Client: How does a binder grip a surface where greasy side chains lie among arginines, glutamates and exposed backbone? My target is a bacterial DUF5615 domain-containing protein, and my binder is a nanobody.

Target sequence: MRCLANENFPLSSVHLLRQAGYDVTSIIQEMPGATDHEVLARASREKRIVLTFDRDYGALVYRMRSPVPSGIVLFRFDPQTPEEPAQWLLRVLQQPGLFLEGKFTVIERERVRQRPL

Starting nanobody: QVQLVESGGGLVQPGGSLRLSCAASGFHFFISAMNWVRQPPGKGLEWVSGISALLSKKTYADSVEGRFTIIRDNDKKMVYLQMTSLKTEDTAVYYCARESDDDPFSDPPELVVEGQGTQVTVSS

Predicted structure:
Amino acid sequence: MRCLANENFPLSSVHLLRQAGYDVTSIIQEMPGATDHEVLARASREKRIVLTFDRDYGALVYRMRSPVPSGIVLFRFDPQTPEEPAQWLLRVLQQPGLFLEGKFTVIERERVRQRPL
Amino acid sequence: QVQLVESGGGLVQPGGSLRLSCAASGFHFFISAMNWVRQPPGKGLEWVSGISALLSKKTYADSVEGRFTIIRDNDKKMVYLQMTSLKTEDTAVYYCARESDDDPFSDPPELVVEGQGTQVTVSS
């Protein structure tokens, strides 16, 4: 699984995902100030799953015909620590039969919901 | 197709106990929050209890807290409601419910009842 962490995704969570063996590109580190469209274009080209807190990615992909990445993960909670988003993602990835590729995935503390891209 | 099949209801005396079961299929059970709702005679549906996905955090209506326990078994795709200290006002048809996944952006998600339910009658 290859990811692209949007600017609002904490760097501490990027480090935890890399320590867990995932290939994570960070917008903070590689494209600071990139627009959402630029983020989606790179994720689509490199076949990466976008990690974000920005709800606008739904409109960009479903209504605005932006480039479609390998997947999108939207975190819908206020993190208590910078590590929490990675901890939740790792827990979700351990669920049998759950796939992030080709999906818009919304992670909340109570539930996970998905919609095809 | 999504299926929710409730069982385990019956007639009990006040102070008695029952365990309700719900067999689930046709959706991603492991990532779905699950709930129990009930319909008392002549009344609408009321929420009883819920259990979150992943961490299995349990919540209860004030009227049942301390008496009922919700449990999920992800391996068997089952949800249970362990009821103790039953009262006549607990008499109802009990349904398990899943959260709708039609719109992943909805807040809160709508609860969906799909089974026939199981009757619980608490009577002397």

Consultant: It has to cover the nonpolar parts while compensating polar groups for the water they lose. Every structure, gain and loss discussed here is computed rather than measured. Numbering runs sequentially along each chain, without an antibody scheme.

Client: Binder F30, in the CDR1 loop, rests against target P96. Could you tell me whether F30→L tends to improve or spoil binding?

Consultant: It is predicted to improve it, and L30 is carried forward. Leucine still touches P96, so the contacts alone don't explain the gain.

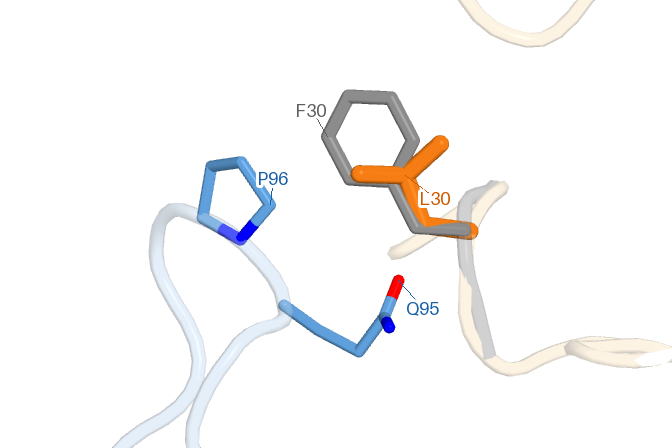
F30→L beside target Q95 and P96, with the old side chain gray, the new one orange and target residues blue. Throughout, dashed lines are the polar contacts of just the one model drawn; some don't hold up in repeat predictions, and the text doesn't count them.

Client: Binder L55, in CDR2, lies against target W88 and R91. Assess whether L55→R damages binding.

Consultant: It does; predicted binding suffers badly, so L55 stays. No reliable bound arrangement emerges, perhaps because a positive charge replaces a nonpolar contact beside the target's positive R91.

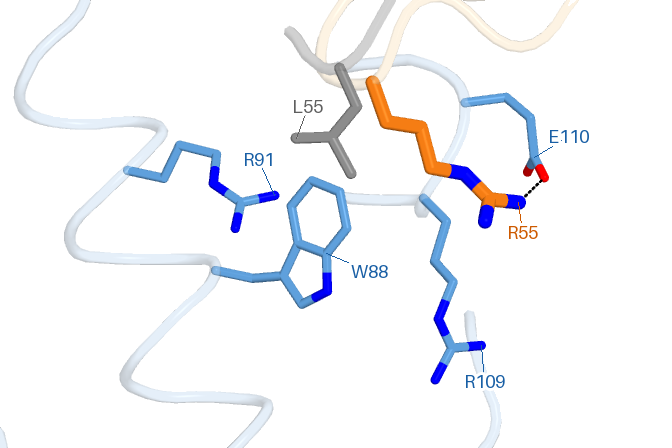
L55→R with target W88, R91, R109 and E110.

Client: Binder H28, in CDR1, touches target L98. True or false: H28→I strengthens binding.

Consultant: False; modelled binding gets much weaker, and H28 stays. The nanobody cannot be placed with confidence, leaving no contacts to explain why.

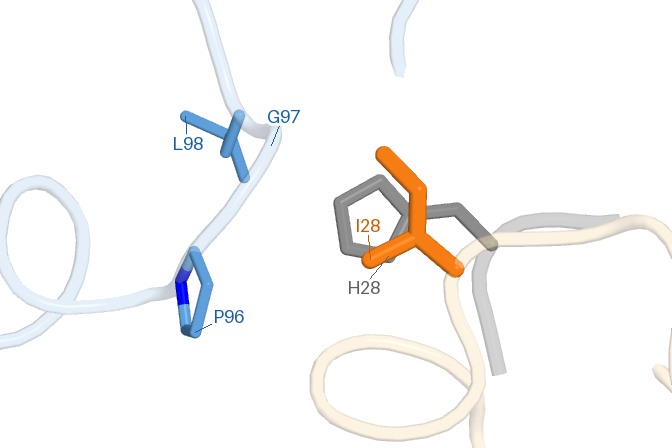
H28→I near target P96, G97 and L98.

Client: Binder F105, in CDR3, nestles against target L74, F104 and V106, and its backbone hydrogen-bonds to target R76. How would F105→W change the interaction?

Consultant: It is expected to weaken it, so F105 stays. Tryptophan keeps target R76 and F104 but trades L74 and V106 for G58 and Y62, while binder P104 loses its packing against target R113. The larger ring may not fit the same seat.

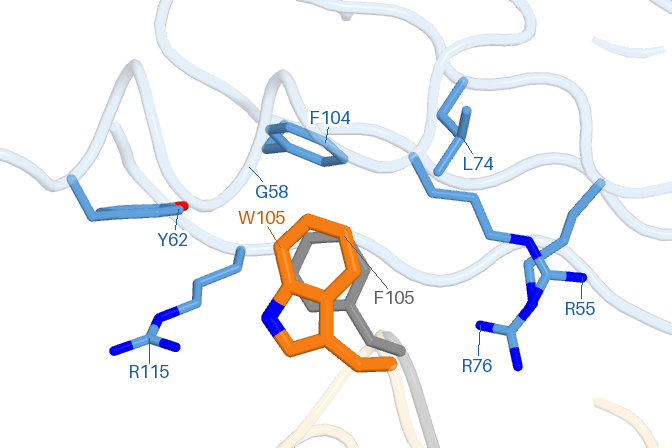
F105→W among target G58, Y62, L74, R76 and F104.

Client: Binder L54, in CDR2, contacts target W88 and Q95. Say we engineer in L54→K. Gain, loss, or no real change?

Consultant: A large predicted loss, and the substitution is dropped. There is no trustworthy pose, but lysine's charge probably suits this partly greasy patch near target R91 poorly.

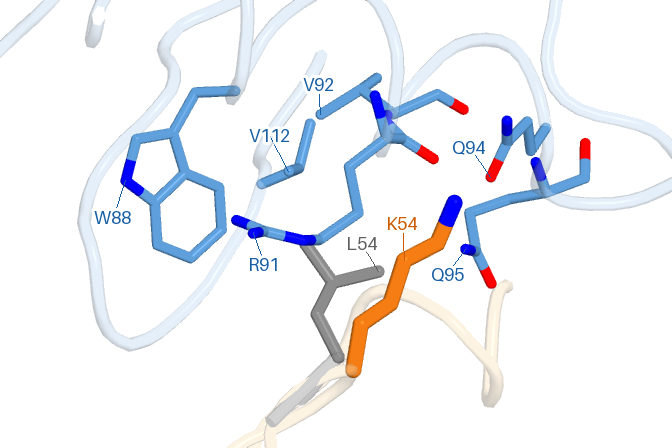
L54→K laid onto the earlier design's pose, near target W88, R91, V92 and Q95.

Client: Binder I31, in CDR1, touches target L98 and V112 and pairs backbones with V112. Binder P104 lies against target R113 and R115, its backbone bonding to R76 and R113, and binder F105 sits as before. Does I31→L/P104→D/F105→Q tend to improve or spoil binding?

Consultant: It spoils predicted binding severely, and none of the three is kept. No convincing complex forms. Making two nonpolar contact residues polar is a plausible cause, but no single substitution can be blamed.

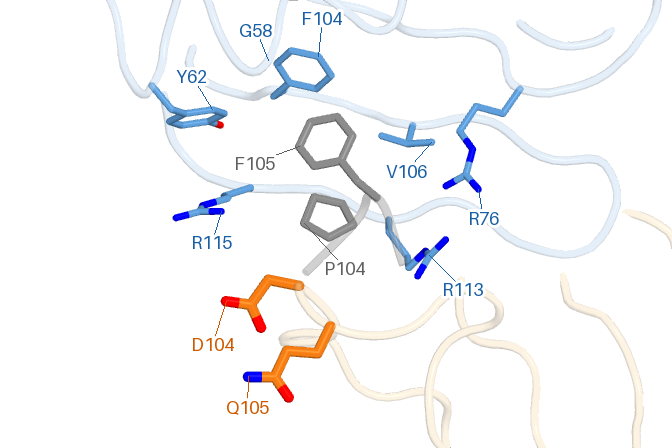
P104→D/F105→Q laid onto the earlier design's pose, with target R76, F104, V106, R113 and R115.

Client: Binder D101, in CDR3, has no lasting contact with the target. Assess whether D101→Q damages binding.

Consultant: It doesn't; computed binding improves, and Q101 joins L30 in the best design so far. Glutamine hydrogen-bonds to the backbone of target V112 and Q114 and leans on R113, while binder F105 gains target Y62. The likely advantage is a longer side chain whose amide can both donate and accept hydrogen bonds along a strand.

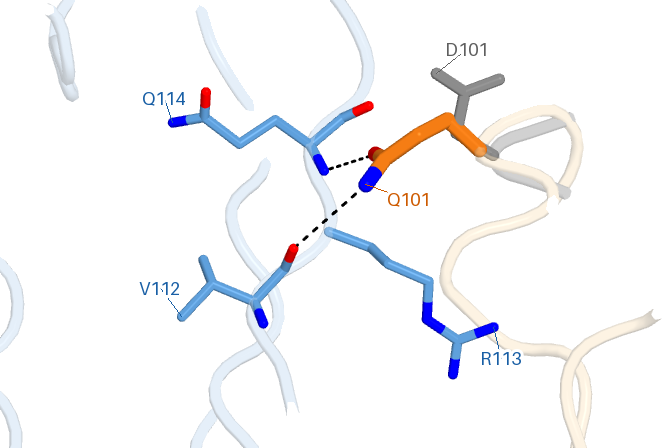
D101→Q beside target V112, R113 and Q114.

Client: In this design, binder H28 hydrogen-bonds to the backbone of target P96. True or false: H28→I strengthens binding here.

Consultant: False; predicted binding gets weaker, so H28 remains. Isoleucine touches target L98, but its side chain cannot hydrogen-bond, which may be the cost. Binder L30 also shifts from target P96 to Q95, and binder L55 and F105 lose target R91 and Y62, respectively.

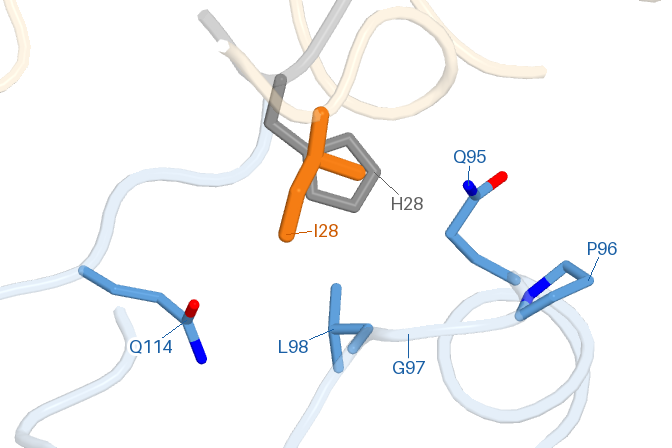
H28→I with target Q95, P96, G97 and L98.

Client: Binder A33, in CDR1, only grazes target E110 and R111. In CDR2, binder L54 now meets target W88, R91 and Q95, while binder K57 has no consistent partner. How would A33→R/L54→F/K57→Q change the interaction?

Consultant: It is predicted to strengthen it, and all three are carried forward. Binder R33 lies against target E110 and R111, forming a salt bridge with E110 despite R111's like charge. Binder F54 keeps leucine's partners and adds target R111 and V112. Binder Q57 stays unengaged, and binder L55 loses target R91. The salt bridge and broader ring could both help, but their shares cannot be separated.

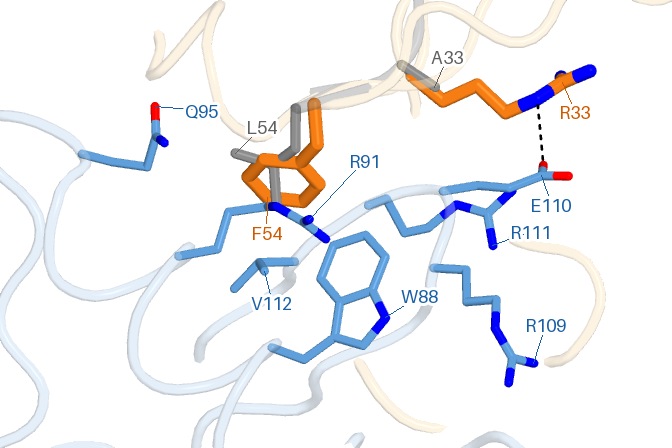
A33→R/L54→F among target W88, R91, Q95, E110, R111 and V112.

Client: Say we put F54→T into the binder, replacing the ring that reaches from target W88 to V112. Gain, loss, or no real change?

Consultant: A heavy computed loss, so F54 stays. No dependable binding mode appears; threonine is probably too small and polar to fill the space between the target's helix and strand.

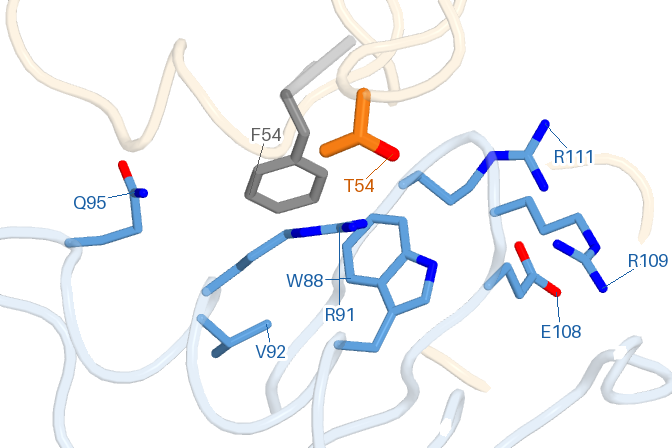
F54→T near target W88, R91, V92, Q95 and R111.

Client: Binder I31 now touches target Q95, L98 and V112, still pairing backbones with V112. Please tell me whether I31→E tends to improve or spoil binding.

Consultant: It is expected to spoil it badly, and I31 is retained. Glutamate keeps those contacts, but binder Q101 loses its hydrogen bonds to the target backbone, and binder R33 no longer rests on target R111. Holding a charge against nonpolar side chains likely costs hydration and unsettles the neighbours.

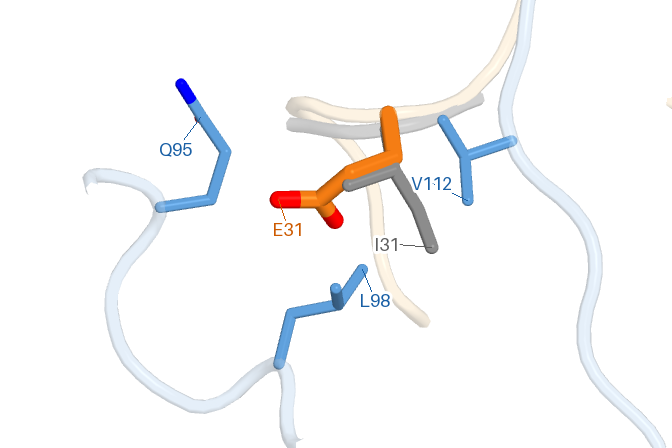
I31→E beside target Q95, L98 and V112.

Client: Binder R33 salt-bridges to target E110 and touches R111. Assess whether R33→N damages binding.

Consultant: It does; modelled binding suffers greatly, so R33 stays. Asparagine bonds to target E110's backbone, binder S52 and L55 gain hydrogen bonds to E110, and binder F54 reaches target V92. However, the salt bridge goes, binder I31 lets go of target V112, and binder A53 loses its backbone pairing with target E110. The new contacts apparently cannot replace that grip on the strand.

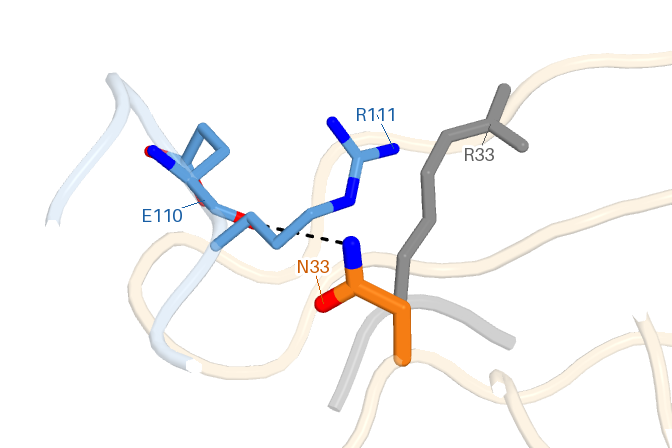
R33→N with target E110 and R111.

Client: Binder L55 now touches only target W88. True or false: L55→D strengthens binding.

Consultant: False; predicted binding weakens, and L55 stays. Aspartate exchanges the W88 contact for a salt bridge with target R91. Binder L30 slides from target P96 to Q95, while binder I31 and F54 lose target Q95 and R111, respectively. Since both charges fare worse here, nonpolar packing seems to matter more.

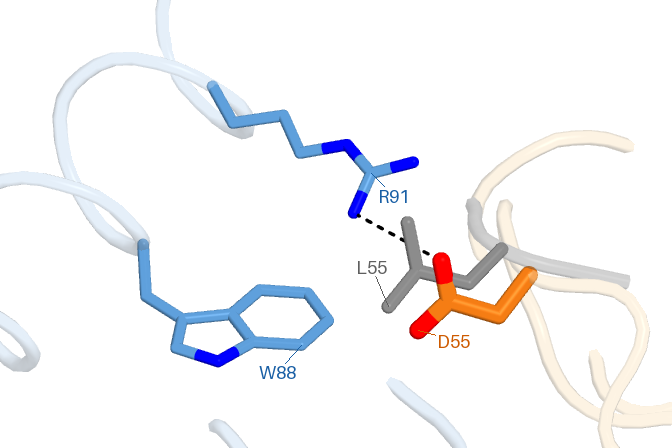
L55→D beside target W88 and R91.

Client: Binder R33 pairs with target E110, binder F54 spans helix and strand, and binder Q101 holds the target backbone. How would R33→A/F54→L/Q101→D change the interaction?

Consultant: It would weaken it sharply, by prediction, so the best design so far stands. The salt bridge and glutamine's bonds vanish. Binder L54 gains target V92 but loses R111 and V112; binder L55 regains target R91, and binder F105 loses target L74. This supports the three replaced residues as a group, without ranking them.

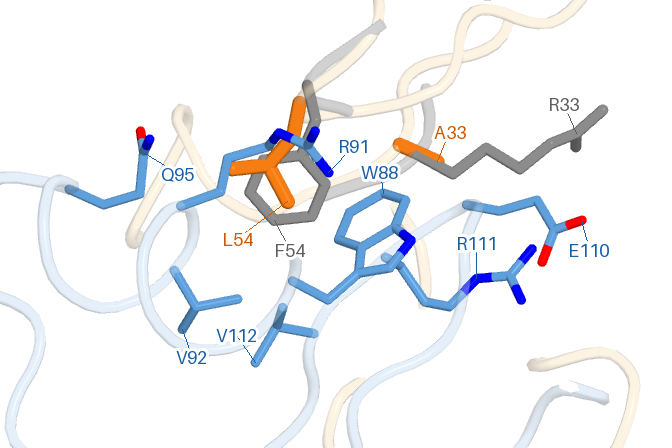
R33→A/F54→L among target W88, R91, V92, E110, R111 and V112.

Client: Binder L30 sits against target P96. Say we engineer in L30→Y. Gain, loss, or no real change?

Consultant: A predicted loss, so L30 remains. Tyrosine also touches P96, leaving the cause unclear. With phenylalanine trailing leucine too, this spot may prefer a smaller, nonaromatic side chain.

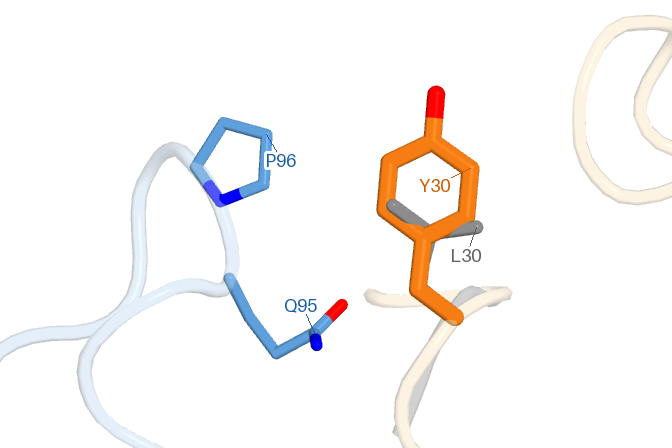
L30→Y near target Q95 and P96.

Client: Binder H28 still hydrogen-bonds to target P96's backbone. Would H28→P tend to improve or spoil binding?

Consultant: It tends to spoil modelled binding, and H28 is kept. Proline makes no persistent target contact. Like isoleucine, it lacks a hydrogen-bonding side chain, and it may also constrain the loop.

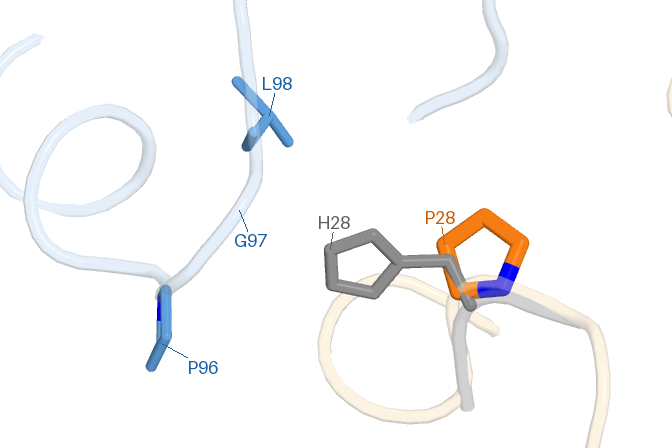
H28→P with target P96, G97 and L98.

Client: Which design is best overall?

Consultant: The one carrying F30→L/A33→R/L54→F/K57→Q/D101→Q. It is predicted to bind far better than the start, with a confidently modelled interface.

Final sequence: QVQLVESGGGLVQPGGSLRLSCAASGFHFLISRMNWVRQPPGKGLEWVSGISAFLSQKTYADSVEGRFTIIRDNDKKMVYLQMTSLKTEDTAVYYCARESQDDPFSDPPELVVEGQGTQVTVSS

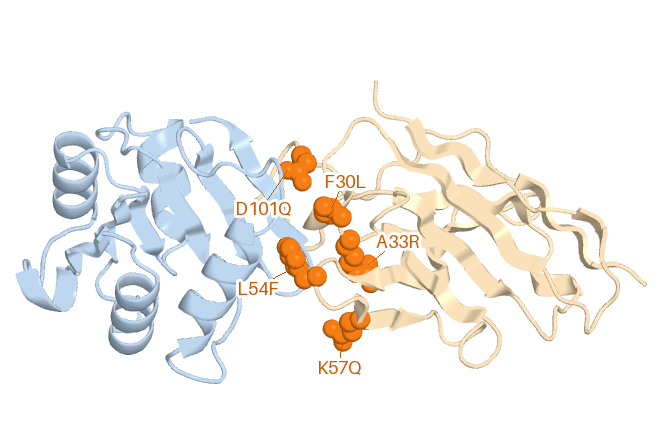
The whole final complex, with the target pale blue, the binder pale orange and side chains that differ from the start as orange spheres.

Client: What does this target want from a binder?

Consultant: The predictions favor nonpolar packing around a hydrogen-bonded grip on target residues 110 to 114. Binder I31 and A53 pair with that backbone directly, Q101 adds a neutral amide, and R33 and E99 supply opposite charges for target E110 and R111. Binder D103, P104, S106 and P109 surround target R113, though none is varied alone.

For the binder's packing, they favor leucine at 30 and 55, isoleucine at 31, a large hydrophobe such as phenylalanine at 54, and phenylalanine over tryptophan at 105, with a hydrogen-bonding histidine at 28. They argue against the charges tried at 31, 54 and 55, even one that gains a salt bridge, and against aromatic rings at 30, asparagine at 33, threonine at 54, and isoleucine or proline at 28.